Substitutions in a nanobody against macrophage migration inhibitory factor

The target is a bacterial macrophage migration inhibitory factor (MIF).

Target sequence: MPYIEVKLAKQASRKQERILTEKLGEAITSVPGKTAAGLMVSISSDEHIYKGGEFLEYGAYVNVVFKTGVTRADCEKFNEAIFTIMEEDLKVPKENVYTTFQYCDDFGVQGKFL

Starting nanobody, numbered sequentially along the chain: QVQLQESGGGLVQAGGSLRLSCAASGYTGIFAIMAWYRQAPGKEREFVAAIFRSGFTNYADSVKGRFTISRDNAKNTVYLQMNSLKPEDTAVYYCAAARSIFRPEPDYWGQGTQVTVSS

Here is the predicted structure of the unmutated complex.
């Protein structure tokens, strides 16, 4: 049930999208109670991303949505994985990536309100 | 026919080290996950460590900092370096492999190798 939204300045190839979703799925398994099967990833490309007033040819924003109960230490480990994937596989320099972590009390999954 | 064969088990004194190996045969791809589990007499099998195709690793809390999992994808082989061994590490150690990260259980299991840690 975790949800990850990925906004990319430059369109990812199909291969890059497959790698991104696979590696995020691998990394999420280190978060207690989370599985790759329960992970939803949404990818938007060709986003107009500006940092400090400058247009980024290679830039990304990643928002991670968890149900409450995830520890800061687990989020820090997962955040490291996000930055690594963006730099190595998506060719986005770490200085051009922002991440945010949101925690929700209420989550709709499989037609049920949790 | 996929087979997983463990090796490197044995008897070791507390504080000692062992390195386990597990070679996969009969599979032409690269497993998404290779892992080690262990089962002590009279207890349920428990997770020890996993390593993913990309090199990402997970460890059980009881072994973190003492055990290191690694893999050689070209040989379809996974290793478990076990340092600072304790008597409670005594168990049969099983190699496991999964073709997909999107399934809850391993697809293949080895026969196990005995590790005995004496005090």
């Amino acid at each position: 049930m975790p949800y990850i939204e990925v906004k990319l300045a430059k369109q990812a190839s199909r291969k890059q999208e497959r790698i991104l979703t696979e590696k995020l799925g691998e990394a999420i398994t280190s978060v207690p109670g989370k599985t790759a099967a329960g992970l939803m990833v949404s990818i938007s490309s060709d986003e107009h991303i500006y940092k400090g007033g400058e247009f980024l040819e290679y830039g990304a924003y990643v928002n991670v949505v968890f149900k409450t109960g995830v520890t800061r230490a687990d989020c820090e480990k997962f955040n490291e994985a996000i930055f690594t994937i963006m730099e190595e596989d998506l060719k986005v320099p770490k200085e051009n990536v922002y991440t945010t972590f949101q925690y929700c009390d209420d989550f709709g999954v499989q037609g049920k309100f949790l | 026919q996929v087979q997983l064969q463990e090796s490197g088990g044995g008897l070791v004194q507390a504080g000692g080290s062992l390195r386990l190996s597990c070679a996969a045969s009969g599979y032409t791809g690269i497993f998404a996950i290779m892992a080690w589990y262990r089962q002590a007499p009279g207890k349920e099998r428990e997770f020890v460590a996993a390593i993913f195709r990309s090199g990402f690793t997970n460890y059980a809390d009881s072994v973190k900092g003492r055990f290191t999992i690694s893999r050689d994808n070209a040989k379809n082989t996974v290793y478990l370096q076990m340092n600072s061994l304790k008597p409670e590490d005594t168990a049969v150690y099983y190699c496991a492999a999964a073709r997909s990260i999107f399934r809850p259980e391993p697809d293949y299991w080895g026969q196990g190798t005995q590790v005995t840690v004496s005090s």

All structures and binding effects described here are computed predictions, not measurements.

Round 1 changes the binder's phenylalanine 52 to asparagine, arginine 53 to histidine and asparagine 58 to threonine, all in the CDR2 loop. All told, the variant is predicted to bind more weakly than the starting design, which remains the reference, the best design so far. Neither can be placed reliably on MIF, so contacts cannot explain the difference.

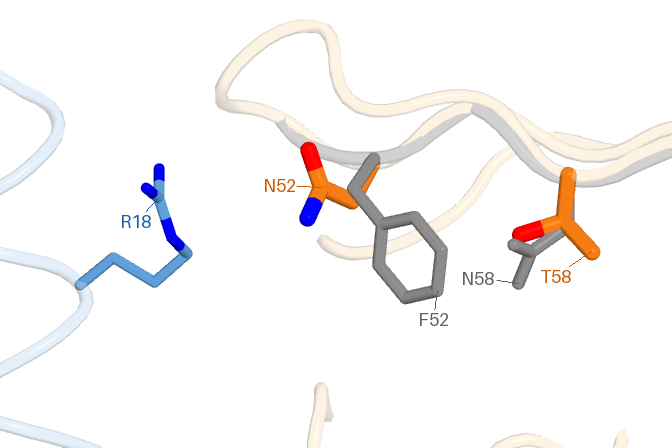
Asparagine 58 to threonine and phenylalanine 52 to asparagine near MIF Arg18, with the old binder overlaid on the new pose (old side chains gray, new ones orange, target residues blue). Here and below, any dashes link polar atoms that lie close in one sampled model; the description keeps to bonds found in a majority of the models.

Round 2 changes phenylalanine 52 to tyrosine, again with arginine 53 to histidine and asparagine 58 to threonine. Think of this set as a downgrade to predicted binding. Keeping an aromatic ring at position 52 does not rescue the combination, and the placement stays uncertain.

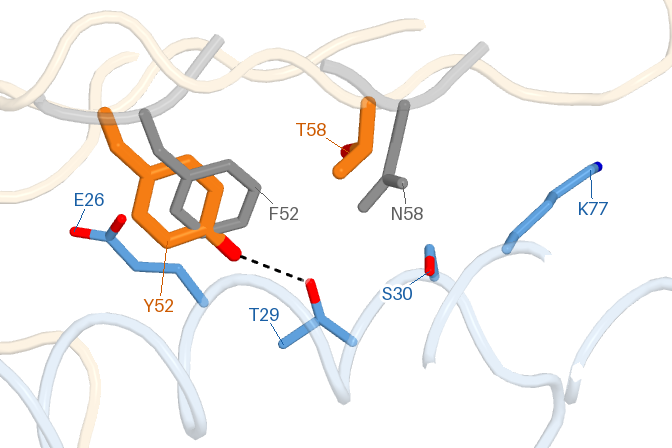
Phenylalanine 52 to tyrosine and asparagine 58 to threonine, with MIF Glu26, Thr29, Ser30 and Lys77.

Round 3 changes phenylalanine 52 to asparagine, serine 54 to lysine and, in CDR3, phenylalanine 102 to tyrosine. With these in place, the binder is expected to bind worse. Again there is no dependable pose to interpret.

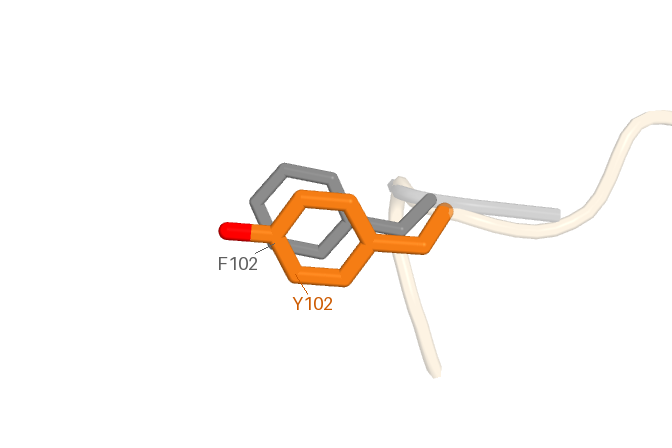
Phenylalanine 102 to tyrosine, with the old binder overlaid on the new pose.

Round 4 changes isoleucine 33 to glycine in CDR1. Overall, this variant is predicted to bind far more strongly, and it becomes the reference. Gly33 makes no lasting contact with MIF, yet the nanobody now adopts a defined pose, with CDR2 and CDR3 against a helical surface. One inference is that the branched isoleucine obstructed this arrangement; another is that glycine permits a backbone shape the loop needs.

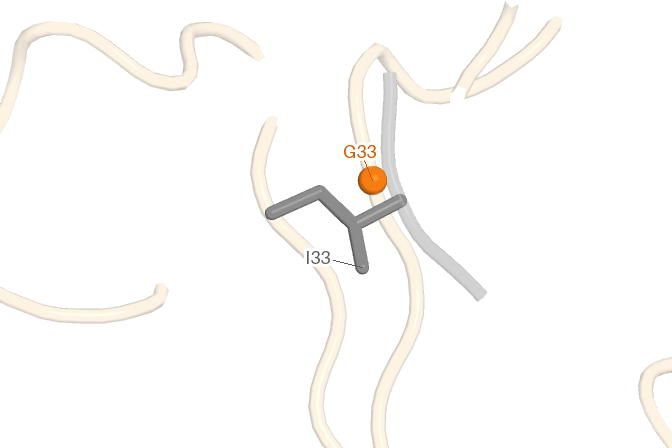
Isoleucine 33 to glycine, with no MIF residue near enough to draw.

Round 5 changes phenylalanine 52 to methionine, serine 54 to valine and isoleucine 101 to leucine. Think of the trio as a large downgrade to modelled binding. In the reference, Phe52 rests on MIF Glu26 and Thr29, Ser54 hydrogen-bonds to MIF Glu26, and Ile101 of CDR3 lies against MIF Glu22, Gly25, Glu26 and Ala36. The variant has no reliable pose. Valine lacks serine's hydroxyl, but any of the three substitutions could be responsible.

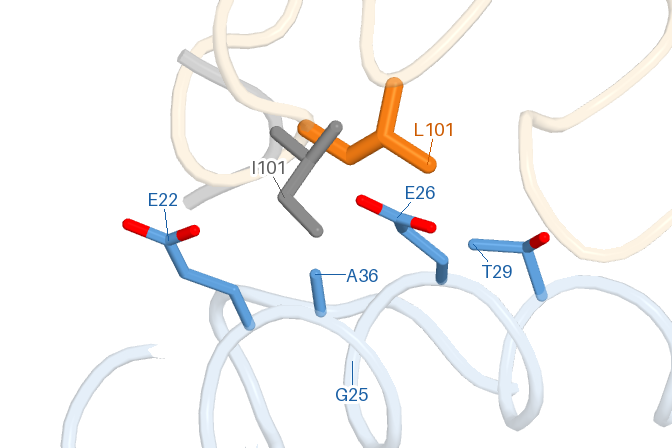
Isoleucine 101 to leucine, with MIF Glu22, Gly25, Glu26, Thr29 and Ala36.

Round 6 changes phenylalanine 56 to leucine in CDR2. With leucine in place, the binder is expected to bind about the same, and the reference keeps Phe56. The ring covers MIF Glu26, Ala27 and Ser30, whereas leucine keeps Glu26 and Ala27 but misses Ser30. A smaller hydrophobic side chain apparently suffices here.

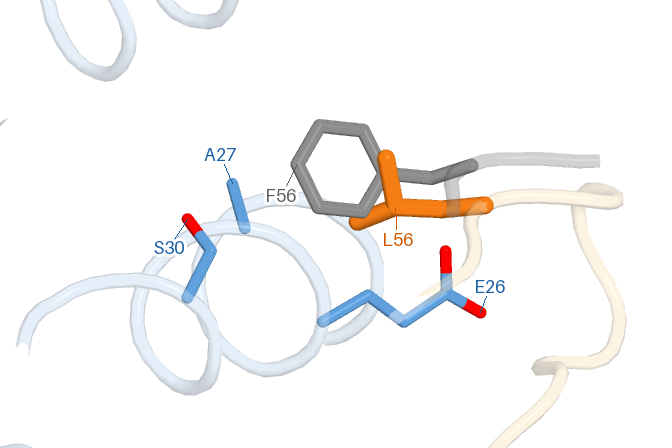
Phenylalanine 56 to leucine, with MIF Glu26, Ala27 and Ser30.

Round 7 changes serine 54 to arginine, asparagine 58 to histidine and isoleucine 101 to arginine. All told, the variant is computed to bind far more weakly. The reference's Ser54 and Asn58 hydrogen-bond to MIF Glu26 and Thr29, respectively, while the variant cannot be placed with confidence. The nearby MIF glutamates might seem to invite arginine, but long charged side chains may not fit these sites.

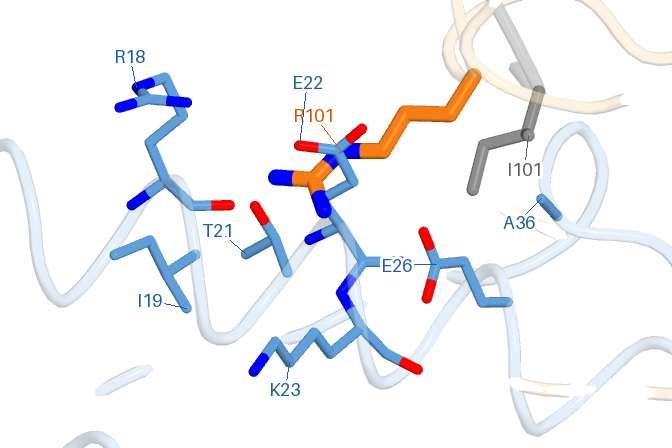
Isoleucine 101 to arginine, overlaid on the reference pose near MIF Glu22, Glu26 and Ala36.

Round 8 changes alanine 32 to asparagine in CDR1. Regard this as a large downgrade to predicted binding. Ala32 only grazes MIF Glu26, and Asn32 only grazes MIF Glu22. The losses appear elsewhere: the binder's Arg53 loses its salt bridge to MIF Glu22, Ile101 leaves that same glutamate, and Phe56 leaves MIF Ser30. The larger side chain probably displaces the neighboring loops.

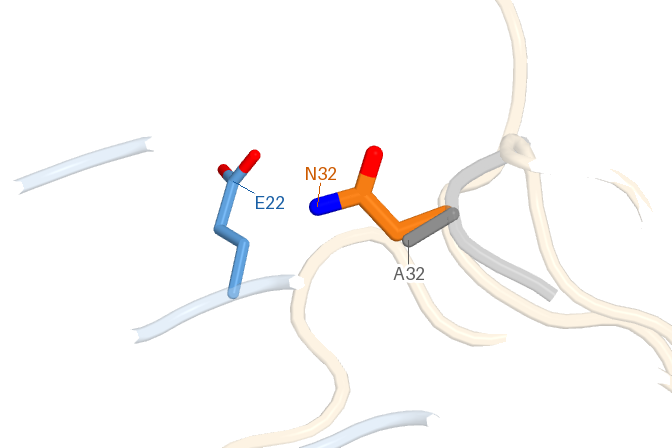
Alanine 32 to asparagine, with MIF Glu22.

Round 9 changes phenylalanine 52 to isoleucine, serine 54 to arginine and phenylalanine 102 to tryptophan. With these in place, modelled binding is far worse. The reference's Phe102 sits against MIF Glu22 and Ala36, where tryptophan may be too bulky. However, the pose becomes uncertain and two CDR2 contact residues change too, so the cause remains open.

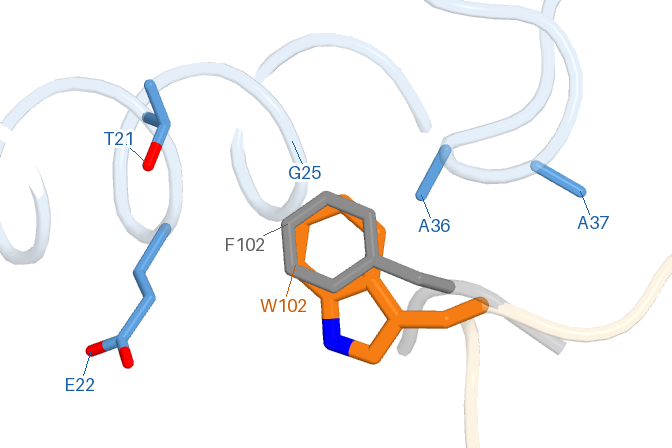
Phenylalanine 102 to tryptophan, with MIF Thr21, Glu22, Gly25, Ala36 and Ala37.

Round 10 changes asparagine 58 to histidine alone. On balance, the variant is predicted to bind more weakly. Asn58 hydrogen-bonds to MIF Thr29 and touches MIF Ser30. His58 lies against both but bonds to the threonine's backbone instead, which suggests that the compact amide offers better hydrogen-bond geometry than the ring.

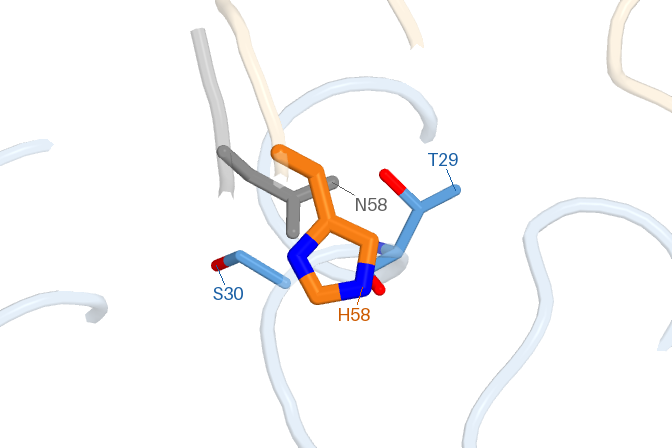
Asparagine 58 to histidine, with MIF Thr29 and Ser30.

Round 11 changes alanine 32 to serine, phenylalanine 56 to glycine and arginine 103 to serine. Think of these as a large downgrade to computed binding. Gly56 gives up the ring's packing against MIF Glu26, Ala27 and Ser30, a likely contributor, while positions 32 and 103 remain marginal contacts. The binder's Ser54 also parts from MIF Lys23, and Ile101 from MIF Glu22, although Phe102 gains contact with MIF Gly25.

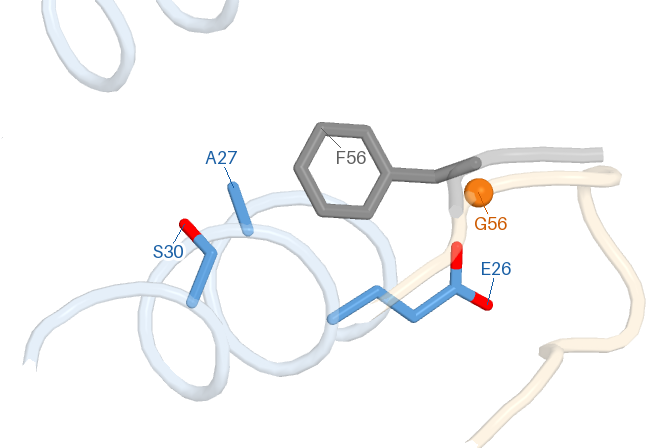
Phenylalanine 56 to glycine, with MIF Glu26, Ala27 and Ser30.

Round 12 changes phenylalanine 52 to arginine. With arginine in place, the binder is expected to bind far worse. The ring's packing against MIF Glu26 and Thr29 gives way to an unresolved pose. Glutamate has a hydrocarbon stem as well as a charge, and this site seems to favor a nonpolar face over an opposite charge.

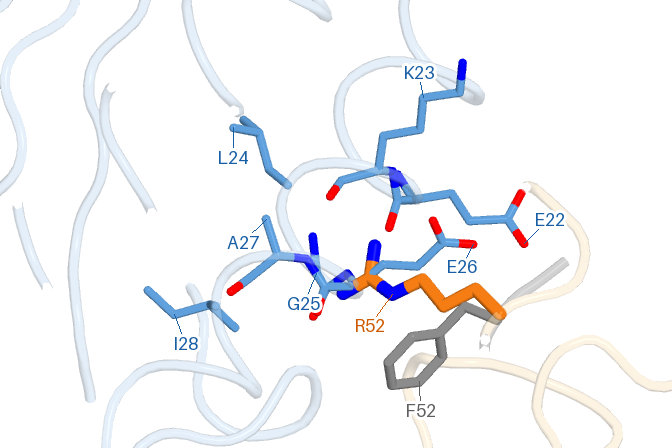
Phenylalanine 52 to arginine, overlaid on the reference pose beside MIF Glu22 through Ile28.

Round 13 changes alanine 32 to glycine and, in CDR3, arginine 103 to lysine and proline 106 to tyrosine. All told, the variant is predicted to bind more strongly, and all three substitutions join Gly33 in the new reference. As before, position 32 brushes MIF Glu26, position 103 brushes MIF Ala37, and position 106 has no persistent contact. Elsewhere, the binder's Arg53 gains a backbone hydrogen bond to MIF Glu26, while Ile101 leaves MIF Glu22. Glycine may let CDR2 settle closer, but its contribution is not isolated.

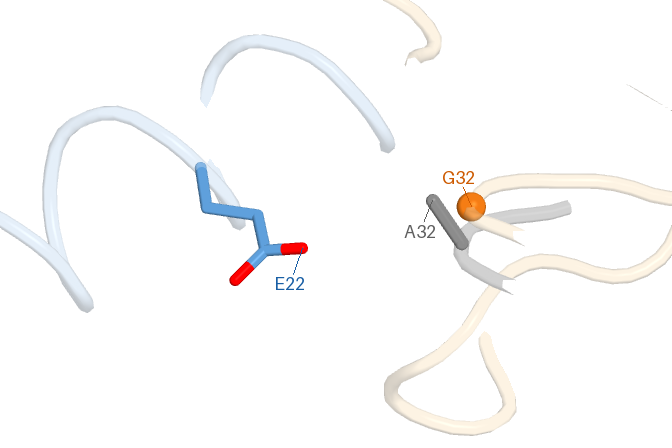
Alanine 32 to glycine, with MIF Glu22.

Round 14 changes phenylalanine 52 to serine. Think of serine as a large downgrade to predicted binding. Ser52 still touches MIF Glu26 and even hydrogen-bonds to it, but no longer reaches MIF Thr29. The binder's Arg53 loses both its salt bridge and its backbone hydrogen bond, and Ser54 leaves MIF Lys23. The ring thus appears to position its neighbors as well.

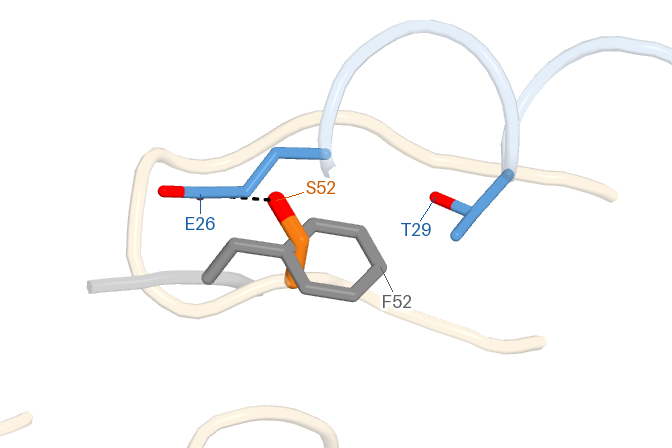
Phenylalanine 52 to serine, with MIF Glu26 and Thr29.

Round 15 changes phenylalanine 52 to arginine, threonine 57 to tyrosine and isoleucine 101 to histidine. With these in place, computed binding is far worse. The reference's Thr57 makes a backbone hydrogen bond to MIF Lys77, but the variant offers no trustworthy pose for comparison. Arg52 was damaging alone, so little can be inferred about its companions.

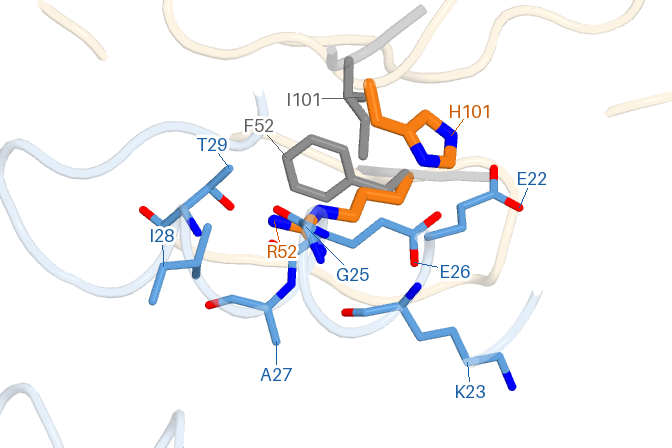
Isoleucine 101 to histidine and phenylalanine 52 to arginine, overlaid on the reference pose near MIF Gly25, Glu26 and Thr29.

Round 16 changes asparagine 58 to tyrosine, phenylalanine 102 to leucine and lysine 103 to tryptophan. Altogether, the variant is predicted to bind far more weakly. The reference's Asn58 hydrogen-bonds to both the backbone and the side chain of MIF Thr29, an arrangement tyrosine is unlikely to reproduce. Losing the Phe102 ring may also matter, but the variant's placement is too uncertain to tell.

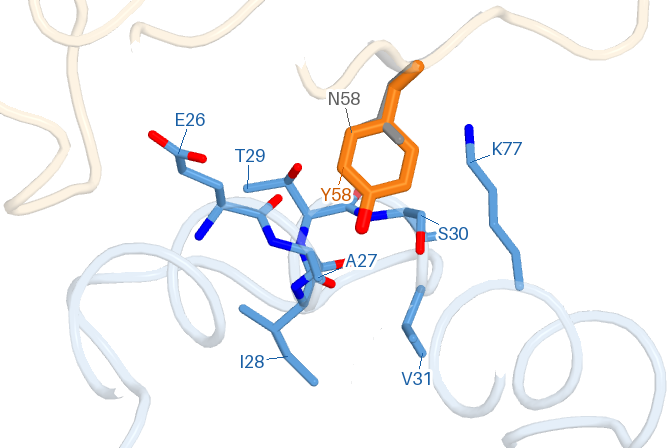
Asparagine 58 to tyrosine, overlaid on the reference pose near MIF Thr29, Ser30 and Lys77.

Round 17 changes phenylalanine 52 to isoleucine alone. Regard this as a large downgrade to modelled binding. Without the ring against MIF Glu26 and Thr29, no dependable pose emerges. Hydrophobicity alone seems insufficient, since a branched side chain cannot supply the same flat surface.

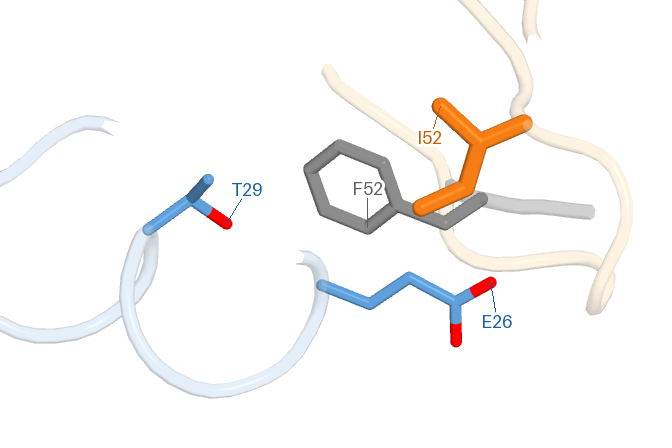
Phenylalanine 52 to isoleucine, with MIF Glu26 and Thr29.

Round 18 changes glycine 32 to alanine, threonine 57 to isoleucine and lysine 103 to arginine. With these in place, the binder is expected to bind worse. Ile57 only skims MIF Lys77, where Thr57 made a backbone hydrogen bond. The binder's Arg53 loses its backbone bond to MIF Glu26, and Ile101 returns to MIF Glu22. This reverses the shifts of round 13, consistent with a role for Gly32 but not proof of one.

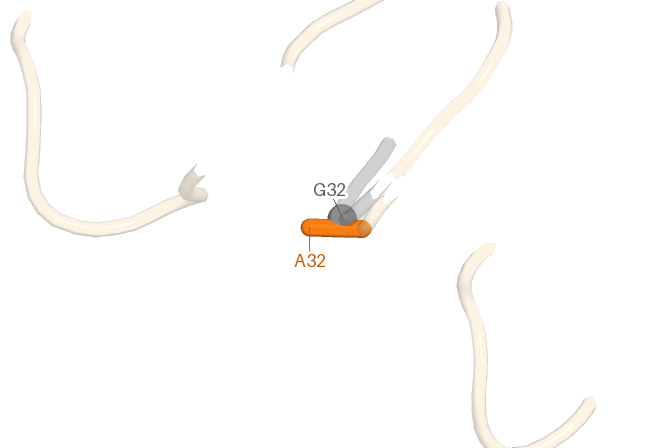
Glycine 32 to alanine, with no MIF residue near enough to draw.

Round 19 changes phenylalanine 52 to arginine, isoleucine 101 to serine and lysine 103 to tryptophan. All told, the variant is predicted to bind far more weakly. It has no reliable pose. Serine removes much of the nonpolar surface that Ile101 lays against MIF Gly25, Glu26 and Ala36, though Arg52 alone could account for the result.

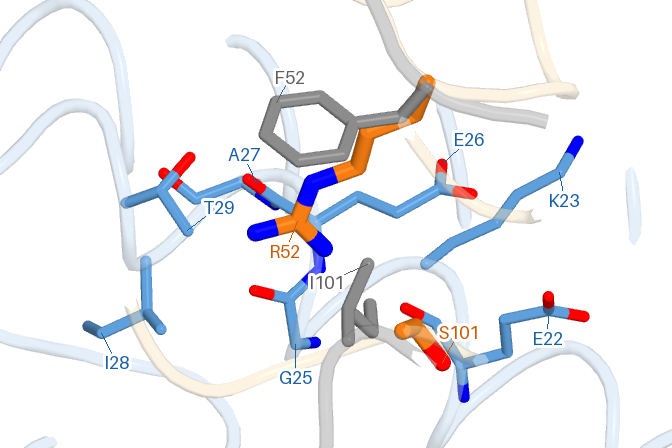
Isoleucine 101 to serine and phenylalanine 52 to arginine, overlaid on the reference pose near MIF Gly25, Glu26 and Thr29.

The best design is therefore that of round 13, carrying Gly32, Gly33, Lys103 and Tyr106. It is predicted to bind far better than the starting nanobody, and its interface is modelled with moderate confidence.

Final sequence: QVQLQESGGGLVQAGGSLRLSCAASGYTGIFGGMAWYRQAPGKEREFVAAIFRSGFTNYADSVKGRFTISRDNAKNTVYLQMNSLKPEDTAVYYCAAARSIFKPEYDYWGQGTQVTVSS

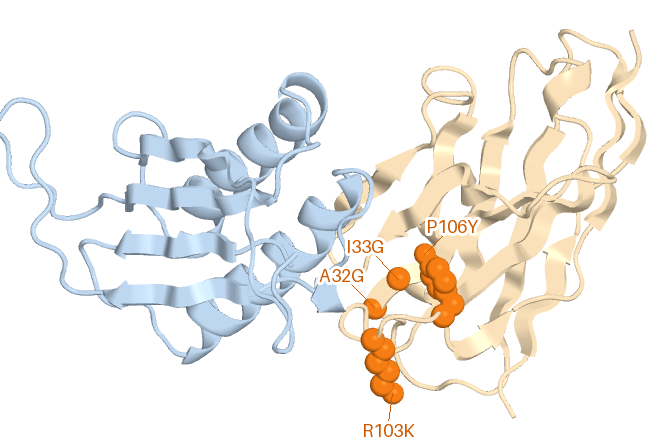
The final complex, with MIF pale blue, the binder pale orange and side chains that differ from the start as orange spheres.

The predictions favor a binder whose CDR2 and CDR3 cover the MIF helix from Glu22 to Ser30. In CDR2, they favor a phenylalanine ring at position 52 against MIF Glu26 and Thr29, and a hydrophobic side chain at 56, either phenylalanine or leucine. Polar contacts surround this packing: Arg53 pairs with MIF Glu22, while Ser54, Asn58 and the Thr57 backbone hydrogen-bond to MIF Glu26, Thr29 and Lys77, respectively. In CDR3, the nonpolar Ile101 and Phe102 extend the interface to MIF Ala36. The preferences at binder positions 53, 54, 57, 101 and 102 are less certain, because these change only in combinations.

Behind these contacts, the predictions favor glycine at binder position 33, and probably at 32, although neither makes substantial contact with MIF. They argue against added bulk at those two positions, against histidine at 58, and against trading the ring at 52 for a charged, small polar or branched side chain.